# Antibody substitutions against a lipocalin-like protein

An aspartate within a run of four acidic loop residues marks this site on a lipocalin-like domain-containing protein from an unclassified Sphingobacterium. The site also includes strands and a hydrophobic loop.

Target: MMIKKSNDKFFILLLSLILVISCRNPVKETLRGNWIIQSMNHDSEDILHTLEANMMSFHKNGECSFARTSKDRLGLGSWYFIKDTLVIDGGISPFSGKYLVEVKTDEDEVLIHLRSAETDIKATKMLLSF

Starting antibody Fv: VH: QVQLQQSDAELVKPGASVKISCKASGYTFTSRSMHWAKQKPEQGLEWIGYISTGKGTTKYNEKFKGKATLTADKSSSTAYMQLNSLTSEDSAVYFCKRSDGLHWGQGTTLTVSS VL: DIQMTQSPASLSVSVGETVTITCRASENININLAWYQQKQGKSPQLLVYAASLLVDGVPSRFSGSGSGTQYSLKINSLQSEDFGSYYCQHRFARIMTFGGGTRLEIK

Predicted starting complex, target first:
């Protein structure tokens, strides 16, 4: 009786820890912050030089900021995940789309590669953003 | 609060070696690489190299290969730079700095006296 | 290797003036650029990262700009505490290159 009660408390604590870990998306946590865009192709064309600033930001509240272009003067959007797919909704922005996300982390070097049907982005995380 | 505390100034003879320490506190030592820089009097800053404090891997500015050796001790949260075969050209202030540039050691003055 | 050419090497200016310091990279460094201030006998202090982002606590009279190979640090309405040396730094993939520095002196 007491052993079962003690095991139930440890089991509940362990389940709570597992559930917290299981509910977190480590890619989503890594994506939050500020990024320097190192390369960007849209419709197979290198468009990095068309950006007003080679930066993008993913905020905790589901908002994101992009470099403005001549066509997209706002440089704002929303972001969220559907399972493992990153969705960026920035209207007519070349940043809009559904992305496969690959993350490489080596201590303070964090790189992402975002690939959608139209857009390919490689970026490095700003060290001051974490 | 983050602090990088360097070892005291050194006065050494040509041909000797010296080992400068940089003790980190206030953050997880293995979460950031450590960089080293040289500054001669009235001159600019030169990057020497870095050490990955978690893995121990290093990379050096070509100018300092063979001159500088970077190591780290995770148990003491201390980075080290050894300088070999010292000449008067090695007389300078040496800084450790965290990879993000927000935190620098106070500098260690090395004087190589002939 | 990337080379950073900083100009001018020195300036004599008065409090209240506006100063622009430039840094040219030998190749496109894609805003992977920082600016540091170093006062006599002290360690450098980071002012600007990613070419244009101010570190928290840096006065708004400082601004960074640039892209590609050309970058600038501007100090509006210079204050007495702004005198010292300024360095640009390129950093990418853990490799760093400092500019030659600019010494800012009171006239």
């Amino acid at each position: 009786m007491m052993i079962k009660k003690s095991n139930d408390k440890f089991f509940i604590l362990l389940l709570s820890l597992i559930l917290v870990i299981s509910c977190r998306n480590p890619v989503k946590e890594t994506l939050r912050g500020n990024w320097i865009i190192q390369s960007m192709n849209h419709d197979s064309e290198d468009i990095l030089h068309t950006l007003e600033a080679n930066m993008m930001s993913f905020h905790k509240n589901g908002e994101c900021s992009f470099a403005r272009t001549s066509k997209d003067r706002l440089g704002l959007g929303s972001w969220y995940f559907i399972k493992d797919t990153l969705v960026i909704d920035g209207g007519i922005s070349p940043f809009s789309g559904k992305y496969l996300v690959e993350v490489k982390t080596d201590e303070d070097e964090v790189l992402i590669h975002l690939r959608s049907a139209e857009t390919d982005i490689k970026a490095t995380k700003m060290l001051l953003s974490f | 609060q983050v602090q990088l505390q360097q070892s005291d100034a050194e006065l050494v003879k040509p041909g000797a070696s010296v080992k400068i320490s940089c003790k980190a506190s206030g953050y997880t030592f293995t979460s950031r690489s450590m960089h080293w820089a040289k500054q001669k009097p009235e001159q600019g800053l030169e990057w020497i190299g870095y050490i990955s404090t978690g893995k121990g891997t290093t990379k050096y500015n070509e100018k300092f290969k063979g001159k500088a050796t970077l190591t780290a001790d995770k148990s003491s949260s201390t980075a080290y730079m050894q300088l070999n075969s010292l000449t008067s050209e090695d007389s300078a202030v040496y800084f450790c700095k965290r990879s993000d540039g927000l935190h620098w050691g106070q500098g260690t003055t090395l004087t190589v006296s002939s | 290797d990337i080379q950073m050419t900083q100009s001018p090497a020195s300036l004599s200016v008065s409090v209240g003036e506006t100063v622009t310091i430039t840094c040219r990279a030998s190749e496109n460094i894609n805003i992977n650029l920082a600016w540091y201030q170093q006062k006599q006998g002290k360690s450098p202090q980071l002012l600007v990262y990613a070419a244009s982002l101010l570190v928290d606590g840096v006065p708004s009279r400082f601004s960074g700009s640039g892209s590609g190979t050309q970058y600038s640090l501007k100090i509006n309405s210079l204050q007495s505490e702004d005198f010292g040396s300024y360095y640009c730094q390129h950093r990418f993939a853990r490799i760093m290159t400092f500019g030659g520095g600019t010494r800012l002196e009171i006239k």

Every structure and binding outcome here is computed rather than measured. Numbering is sequential along each chain, and each mutant is built on the baseline, the best design so far.

## Light-chain N32D + Y49F

Does this pair improve or worsen binding? It worsens predicted binding. Light-chain D32 trades a hydrogen bond to target Q38 for packing on I36, and light-chain F92 also loses Q38. Light-chain F49 keeps target L128 and adds M126, so the losses at Q38 are the likelier cause.

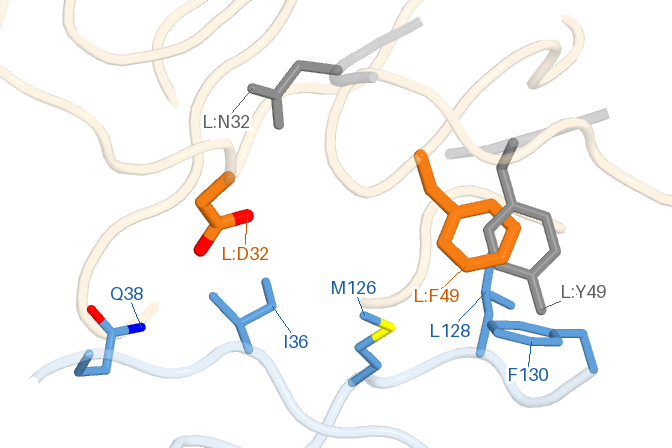
Light-chain N32D + Y49F (old side chains gray, new orange) with target I36, Q38, M126 and L128 (blue). In every panel, a dashed line is a polar contact in that particular model; the text counts only contacts that most of the models share.

## Heavy-chain T53I + light-chain L53Y

What is the verdict here? Detrimental, by prediction. Heavy-chain I53 keeps the backbone hydrogen bond to target E107, while light-chain Y53 retains target M126 and adds F130. These contacts do not explain the decline.

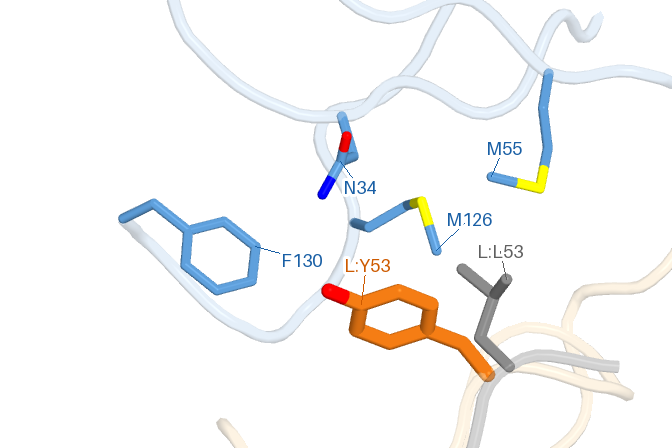
Light-chain L53Y with target M55, M126 and F130.

## Heavy-chain T53A + light-chain S52Y

Could these substitutions cost the binder some grip? No, the modelled grip stays about the same. Heavy-chain A53 loses the backbone hydrogen bond to target E107. Light-chain Y52 rests against target A53 and M55, where serine only grazed M55. Gain and loss may cancel, and the baseline stands.

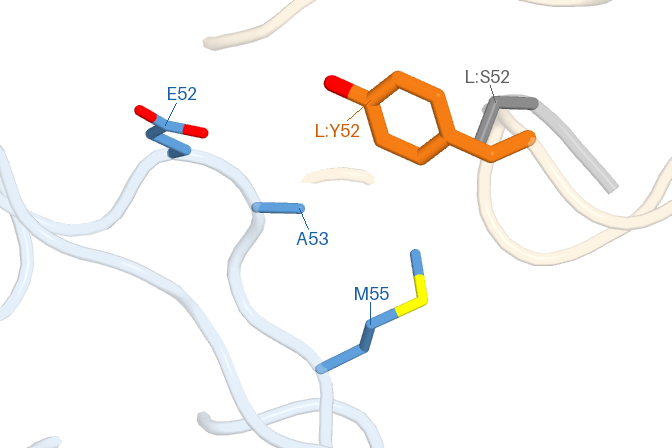
Light-chain S52Y with target E52, A53 and M55.

## Heavy-chain D100Y + light-chain F92W

Is binding better or worse with this pair? Much worse, as computed. In the baseline, heavy-chain D100 lies against target L127 and light-chain F92 against target Q38. The mutant cannot be placed reliably, perhaps because one or both larger side chains crowd the interface.

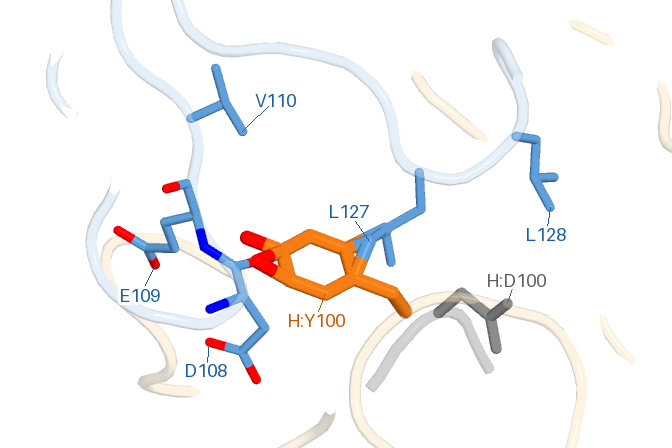
Heavy-chain D100Y with target D108, L127 and L128.

## Light-chain N30Q + I31W

How does this mutant fare? It is predicted to be highly detrimental. Light-chain N30 ordinarily hydrogen-bonds to target Q38, N54 and the I37 backbone, while light-chain I31 nestles against target I36, N54 and M55. Enlarging both leaves no dependable binding geometry, suggesting a close fit here.

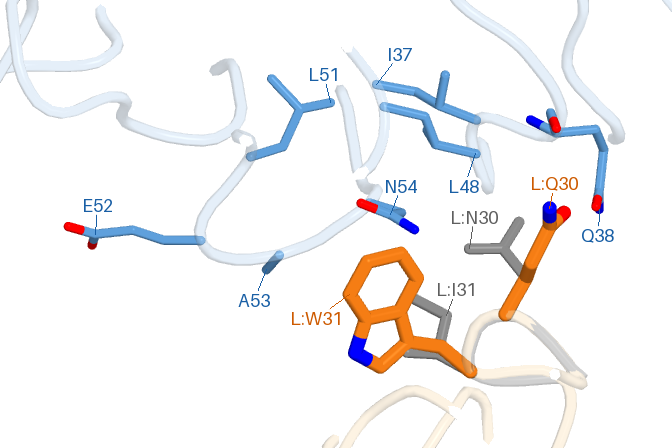
Light-chain N30Q + I31W overlaid on the baseline pose, with target I37, Q38 and N54.

## Heavy-chain G54R + light-chain N30S

Might this pair loosen the hold? Yes, the predicted hold weakens sharply, and the pose becomes uncertain. Arginine may crowd the spot where heavy-chain G54 bonds through its backbone to target E107. Alternatively, light-chain S30 may be too short to keep asparagine's bonds to target I37, Q38 and N54.

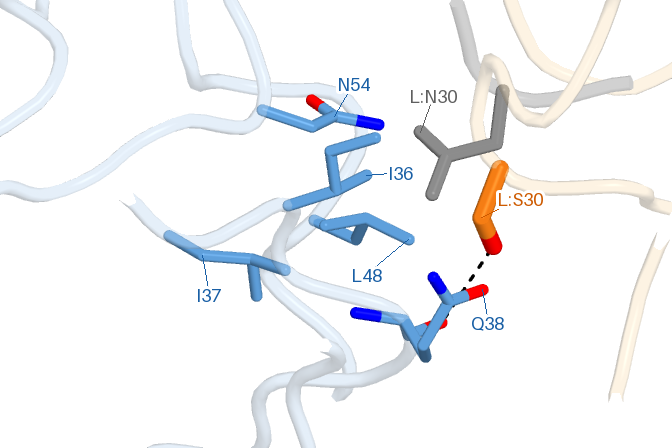
Light-chain N30S with target I37, Q38 and N54.

## Heavy-chain T53P + light-chain L53N

Do these substitutions help or hurt? They hurt predicted binding. Heavy-chain P53 loses the backbone bond to target E107. Polar light-chain N53 only brushes target M55 and M126, where leucine packed against M126. Either loss could contribute.

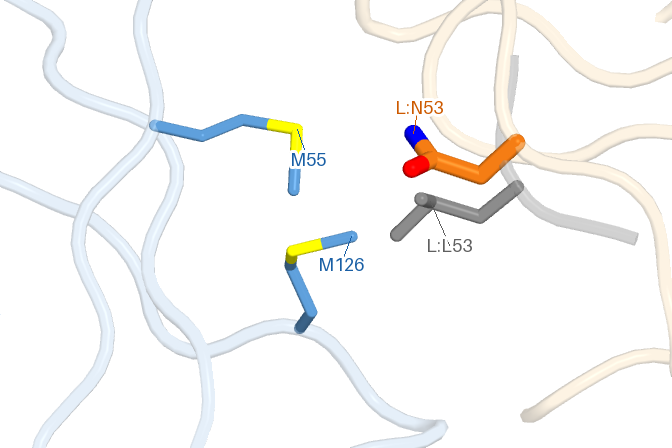
Light-chain L53N with target M55 and M126.

## Light-chain I31M + R91K

What is the verdict on this pair? Strongly detrimental in the model, with no trustworthy pose. Light-chain I31 fits against target I36, N54 and M55 in the baseline, whereas light-chain R91 hardly reaches target L127. Losing isoleucine's branched shape is a plausible cause, but neither substitution is tested alone.

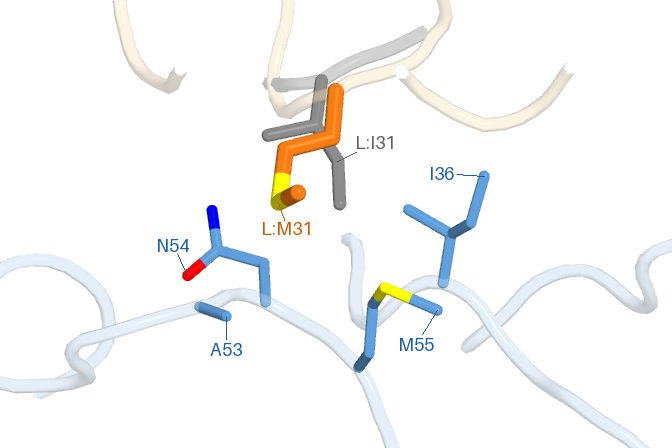
Light-chain I31M with target I36, N54 and M55.

## Heavy-chain S52Y + light-chain N32R

Could this mutant lose some grip? No, the predicted grip tightens, and it becomes the baseline. Heavy-chain Y52 replaces serine's hydrogen bond to target E107 with packing across E107 and D108. Light-chain R32 gives up the bond to target Q38, only skimming it and I36.

The contacts with the acidic loop shift. Heavy-chain S33 gains a backbone bond to target D108, and heavy-chain Y50 and T57 bond to target E107. Heavy-chain T53 and G54 release that glutamate, and heavy-chain K55 loses its salt bridge to target D106. The ring may seat the loop better, though the two substitutions cannot be credited separately.

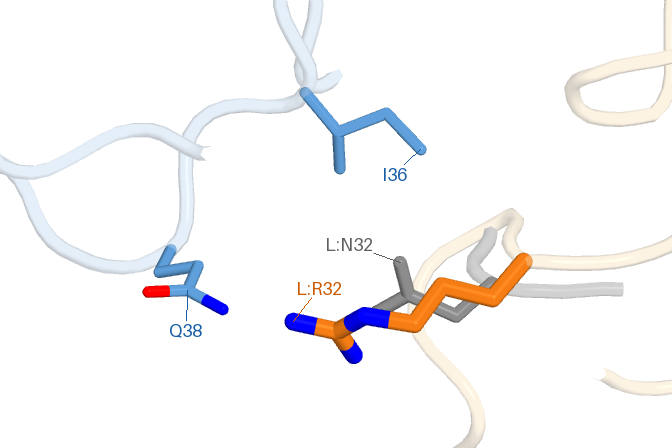
Light-chain N32R with target I36 and Q38.

## Heavy-chain D100S + light-chain L53I

Does binding improve or worsen here? It is predicted to worsen greatly. Heavy-chain D100 packs against target L127 and L128, but serine merely grazes L127 and F130. Light-chain I53 keeps target M55 and loses M126. Both substitutions thin the contact with the hydrophobic loop, which probably explains the drop.

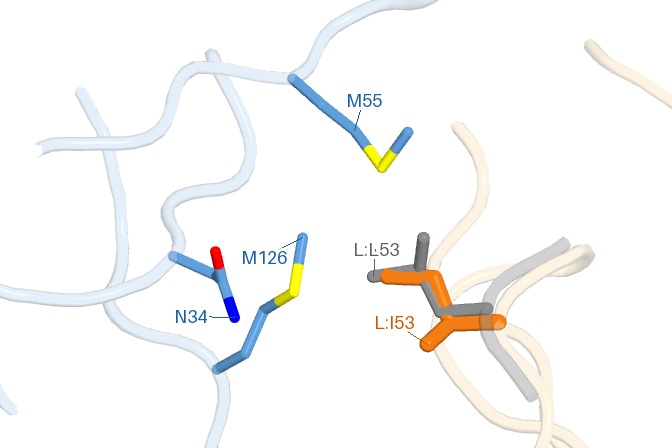
Light-chain L53I with target N34, M55 and M126.

## Heavy-chain T57Y + light-chain I31T

How does this pair turn out? Highly detrimental, by computation, and no reliable complex emerges. Tyrosine may be too long to preserve the bond from heavy-chain T57 to target E107. Light-chain T31 also offers less nonpolar surface than isoleucine to target I36, N54 and M55.

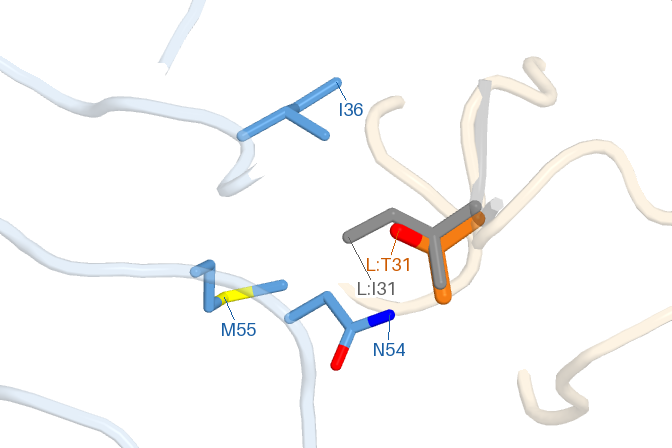
Light-chain I31T overlaid on the baseline pose, with target I36, N54 and M55.

## Heavy-chain S33Y + light-chain F92S

Could these substitutions weaken the hold? Yes, the modelled hold weakens severely, leaving the placement unclear. In the baseline, heavy-chain S33 bonds to target D108 through both backbone and side chain, while light-chain F92 scarcely meets target Q38. A bulky ring beside that aspartate seems the likelier problem.

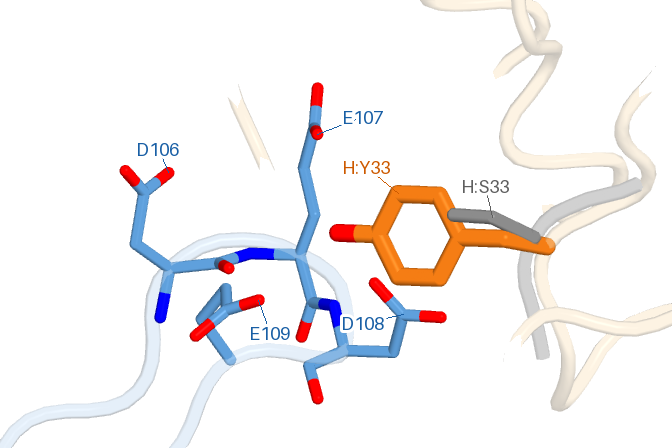
Heavy-chain S33Y overlaid on the baseline pose, with target D106 through E109.

## Heavy-chain Y52S + light-chain M96Y

Is this mutant a better or worse binder? Far worse, by prediction. Heavy-chain S52 regains its bond to target E107 but loses the ring's packing on E107 and D108. Light-chain Y96 just reaches target D108 and E109, where methionine made no steady contact. Target E107 also loses its hydrogen bond with heavy-chain Y50 and its salt bridge with light-chain R94, suggesting a poorer fit around the acidic loop.

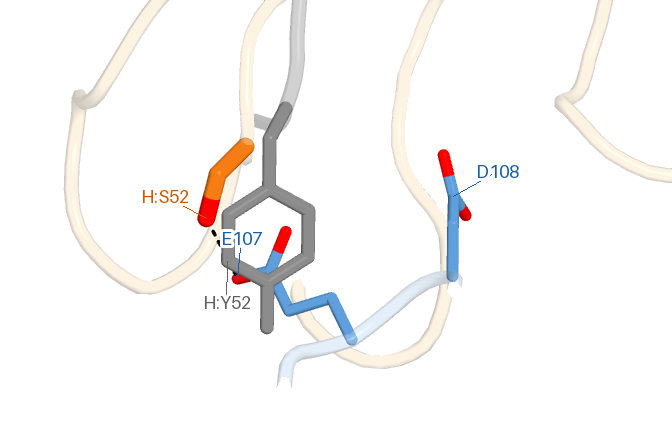
Heavy-chain Y52S with target E107 and D108.

## Heavy-chain Y52S + D100S

What is the verdict on two serines? Very detrimental in the model, with no convincing pose. Heavy-chain Y52 covers target E107 and D108 in the baseline, and heavy-chain D100 covers target L127 and L128. Serines are probably too small to replace that packing.

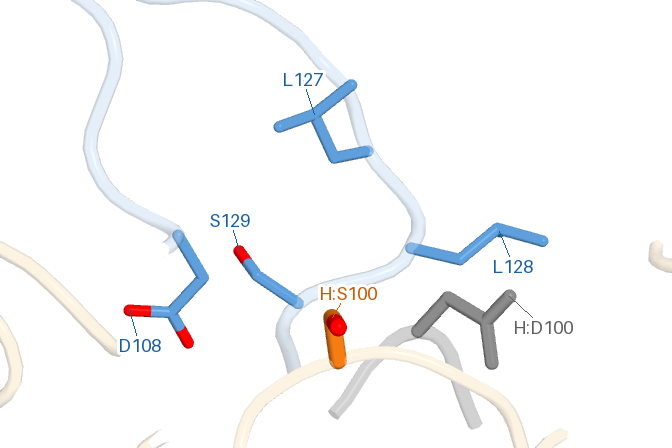
Heavy-chain D100S with target D108, L127 and L128.

## Heavy-chain T53P + S99I

Might this pair cost some grip? No, the computed grip strengthens, and both substitutions join the baseline. Heavy-chain I99 exchanges serine's hydrogen bond to target D108 for packing against D108 and L127, spanning both loops. Light-chain R94 gains a salt bridge to target D108, although heavy-chain Y50 loses its bond to target E107.

Heavy-chain position 53 has no steady contact before or after. Proline may be tolerated because this baseline has no bond to the target there to lose.

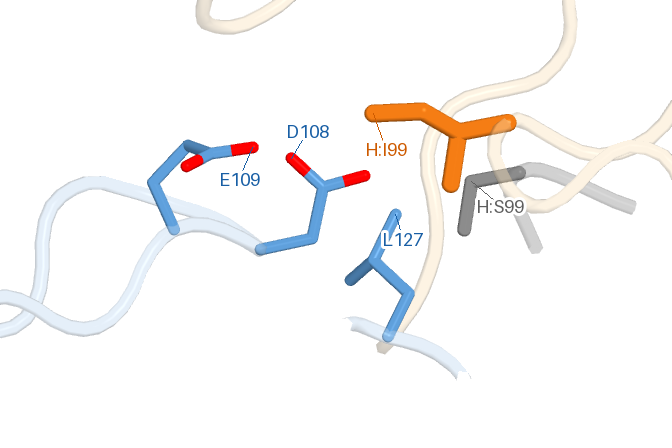
Heavy-chain S99I with target D108, E109 and L127.

## Heavy-chain Y52G + light-chain N30R

Does this combination help or hurt binding? It is expected to hurt badly, and the pose is unresolved. Glycine removes the heavy-chain ring lying on target E107 and D108. Arginine may overshoot the bonds from light-chain N30 to target N54 and the I37 backbone.

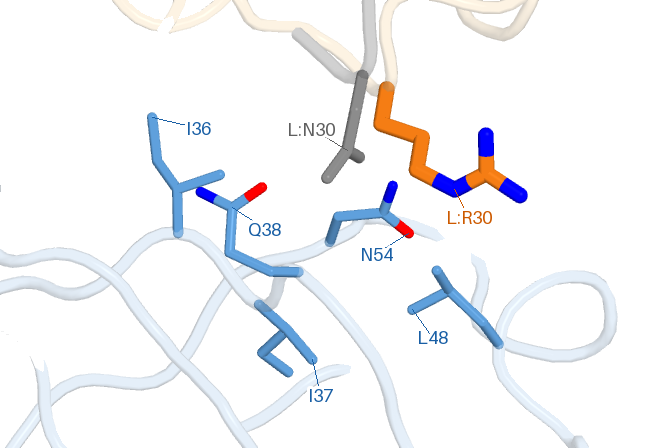
Light-chain N30R with target I37, Q38 and N54.

## Heavy-chain Y50L + Y52V

How do these substitutions fare? They are predicted to be strongly detrimental, with no secure placement. In the baseline, heavy-chain Y50 only brushes target E107, while heavy-chain Y52 lies across target E107 and D108. Smaller aliphatic side chains may leave the loop unsupported.

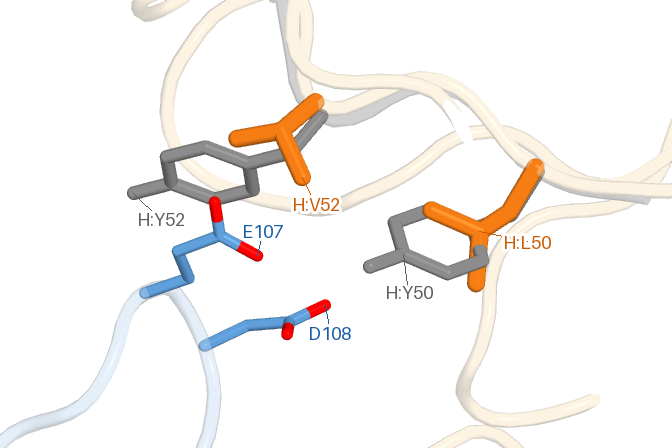
Heavy-chain Y50L + Y52V overlaid on the baseline pose, with target E107 and D108.

## Heavy-chain S52Y + T53P + S99I with light-chain N32R

The best design carries these four substitutions. It is predicted to bind far better than the start, with a confidently modelled interface.

Final sequence: VH: QVQLQQSDAELVKPGASVKISCKASGYTFTSRSMHWAKQKPEQGLEWIGYIYPGKGTTKYNEKFKGKATLTADKSSSTAYMQLNSLTSEDSAVYFCKRIDGLHWGQGTTLTVSS VL: DIQMTQSPASLSVSVGETVTITCRASENINIRLAWYQQKQGKSPQLLVYAASLLVDGVPSRFSGSGSGTQYSLKINSLQSEDFGSYYCQHRFARIMTFGGGTRLEIK

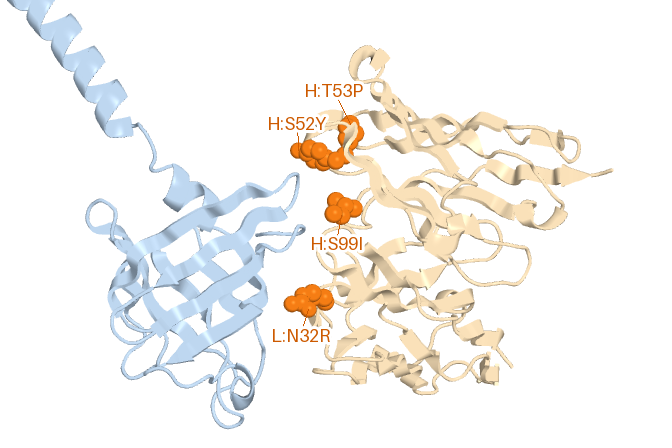
The final complex, with the target pale blue, the binder pale orange and the substituted side chains as orange spheres.

## What this target wants

At the target's acidic loop, D106 to E109, the predictions favor packing alongside polar contacts: a ring at heavy-chain Y52, small hydrogen-bonding residues at heavy-chain S33 and T57, and positive charges at light-chain R91 and R94. Hydrophobic heavy-chain I99 links this loop to target L127.

Along target M126 to L128, they favor keeping the packing from heavy-chain D100 and L102 and light-chain Y49, A50 and L53. On the strands, they favor a short amide at light-chain N30 and a branched hydrophobic side chain at light-chain I31, with light-chain R32 bonding to target Q38 in the final model.

The predictions argue against shrinking heavy-chain Y52, enlarging heavy-chain S33, or replacing heavy-chain D100 or light-chain N30, I31 or L53. Every mutant making one of these changes fares worse, though each carries a second substitution that may share the blame.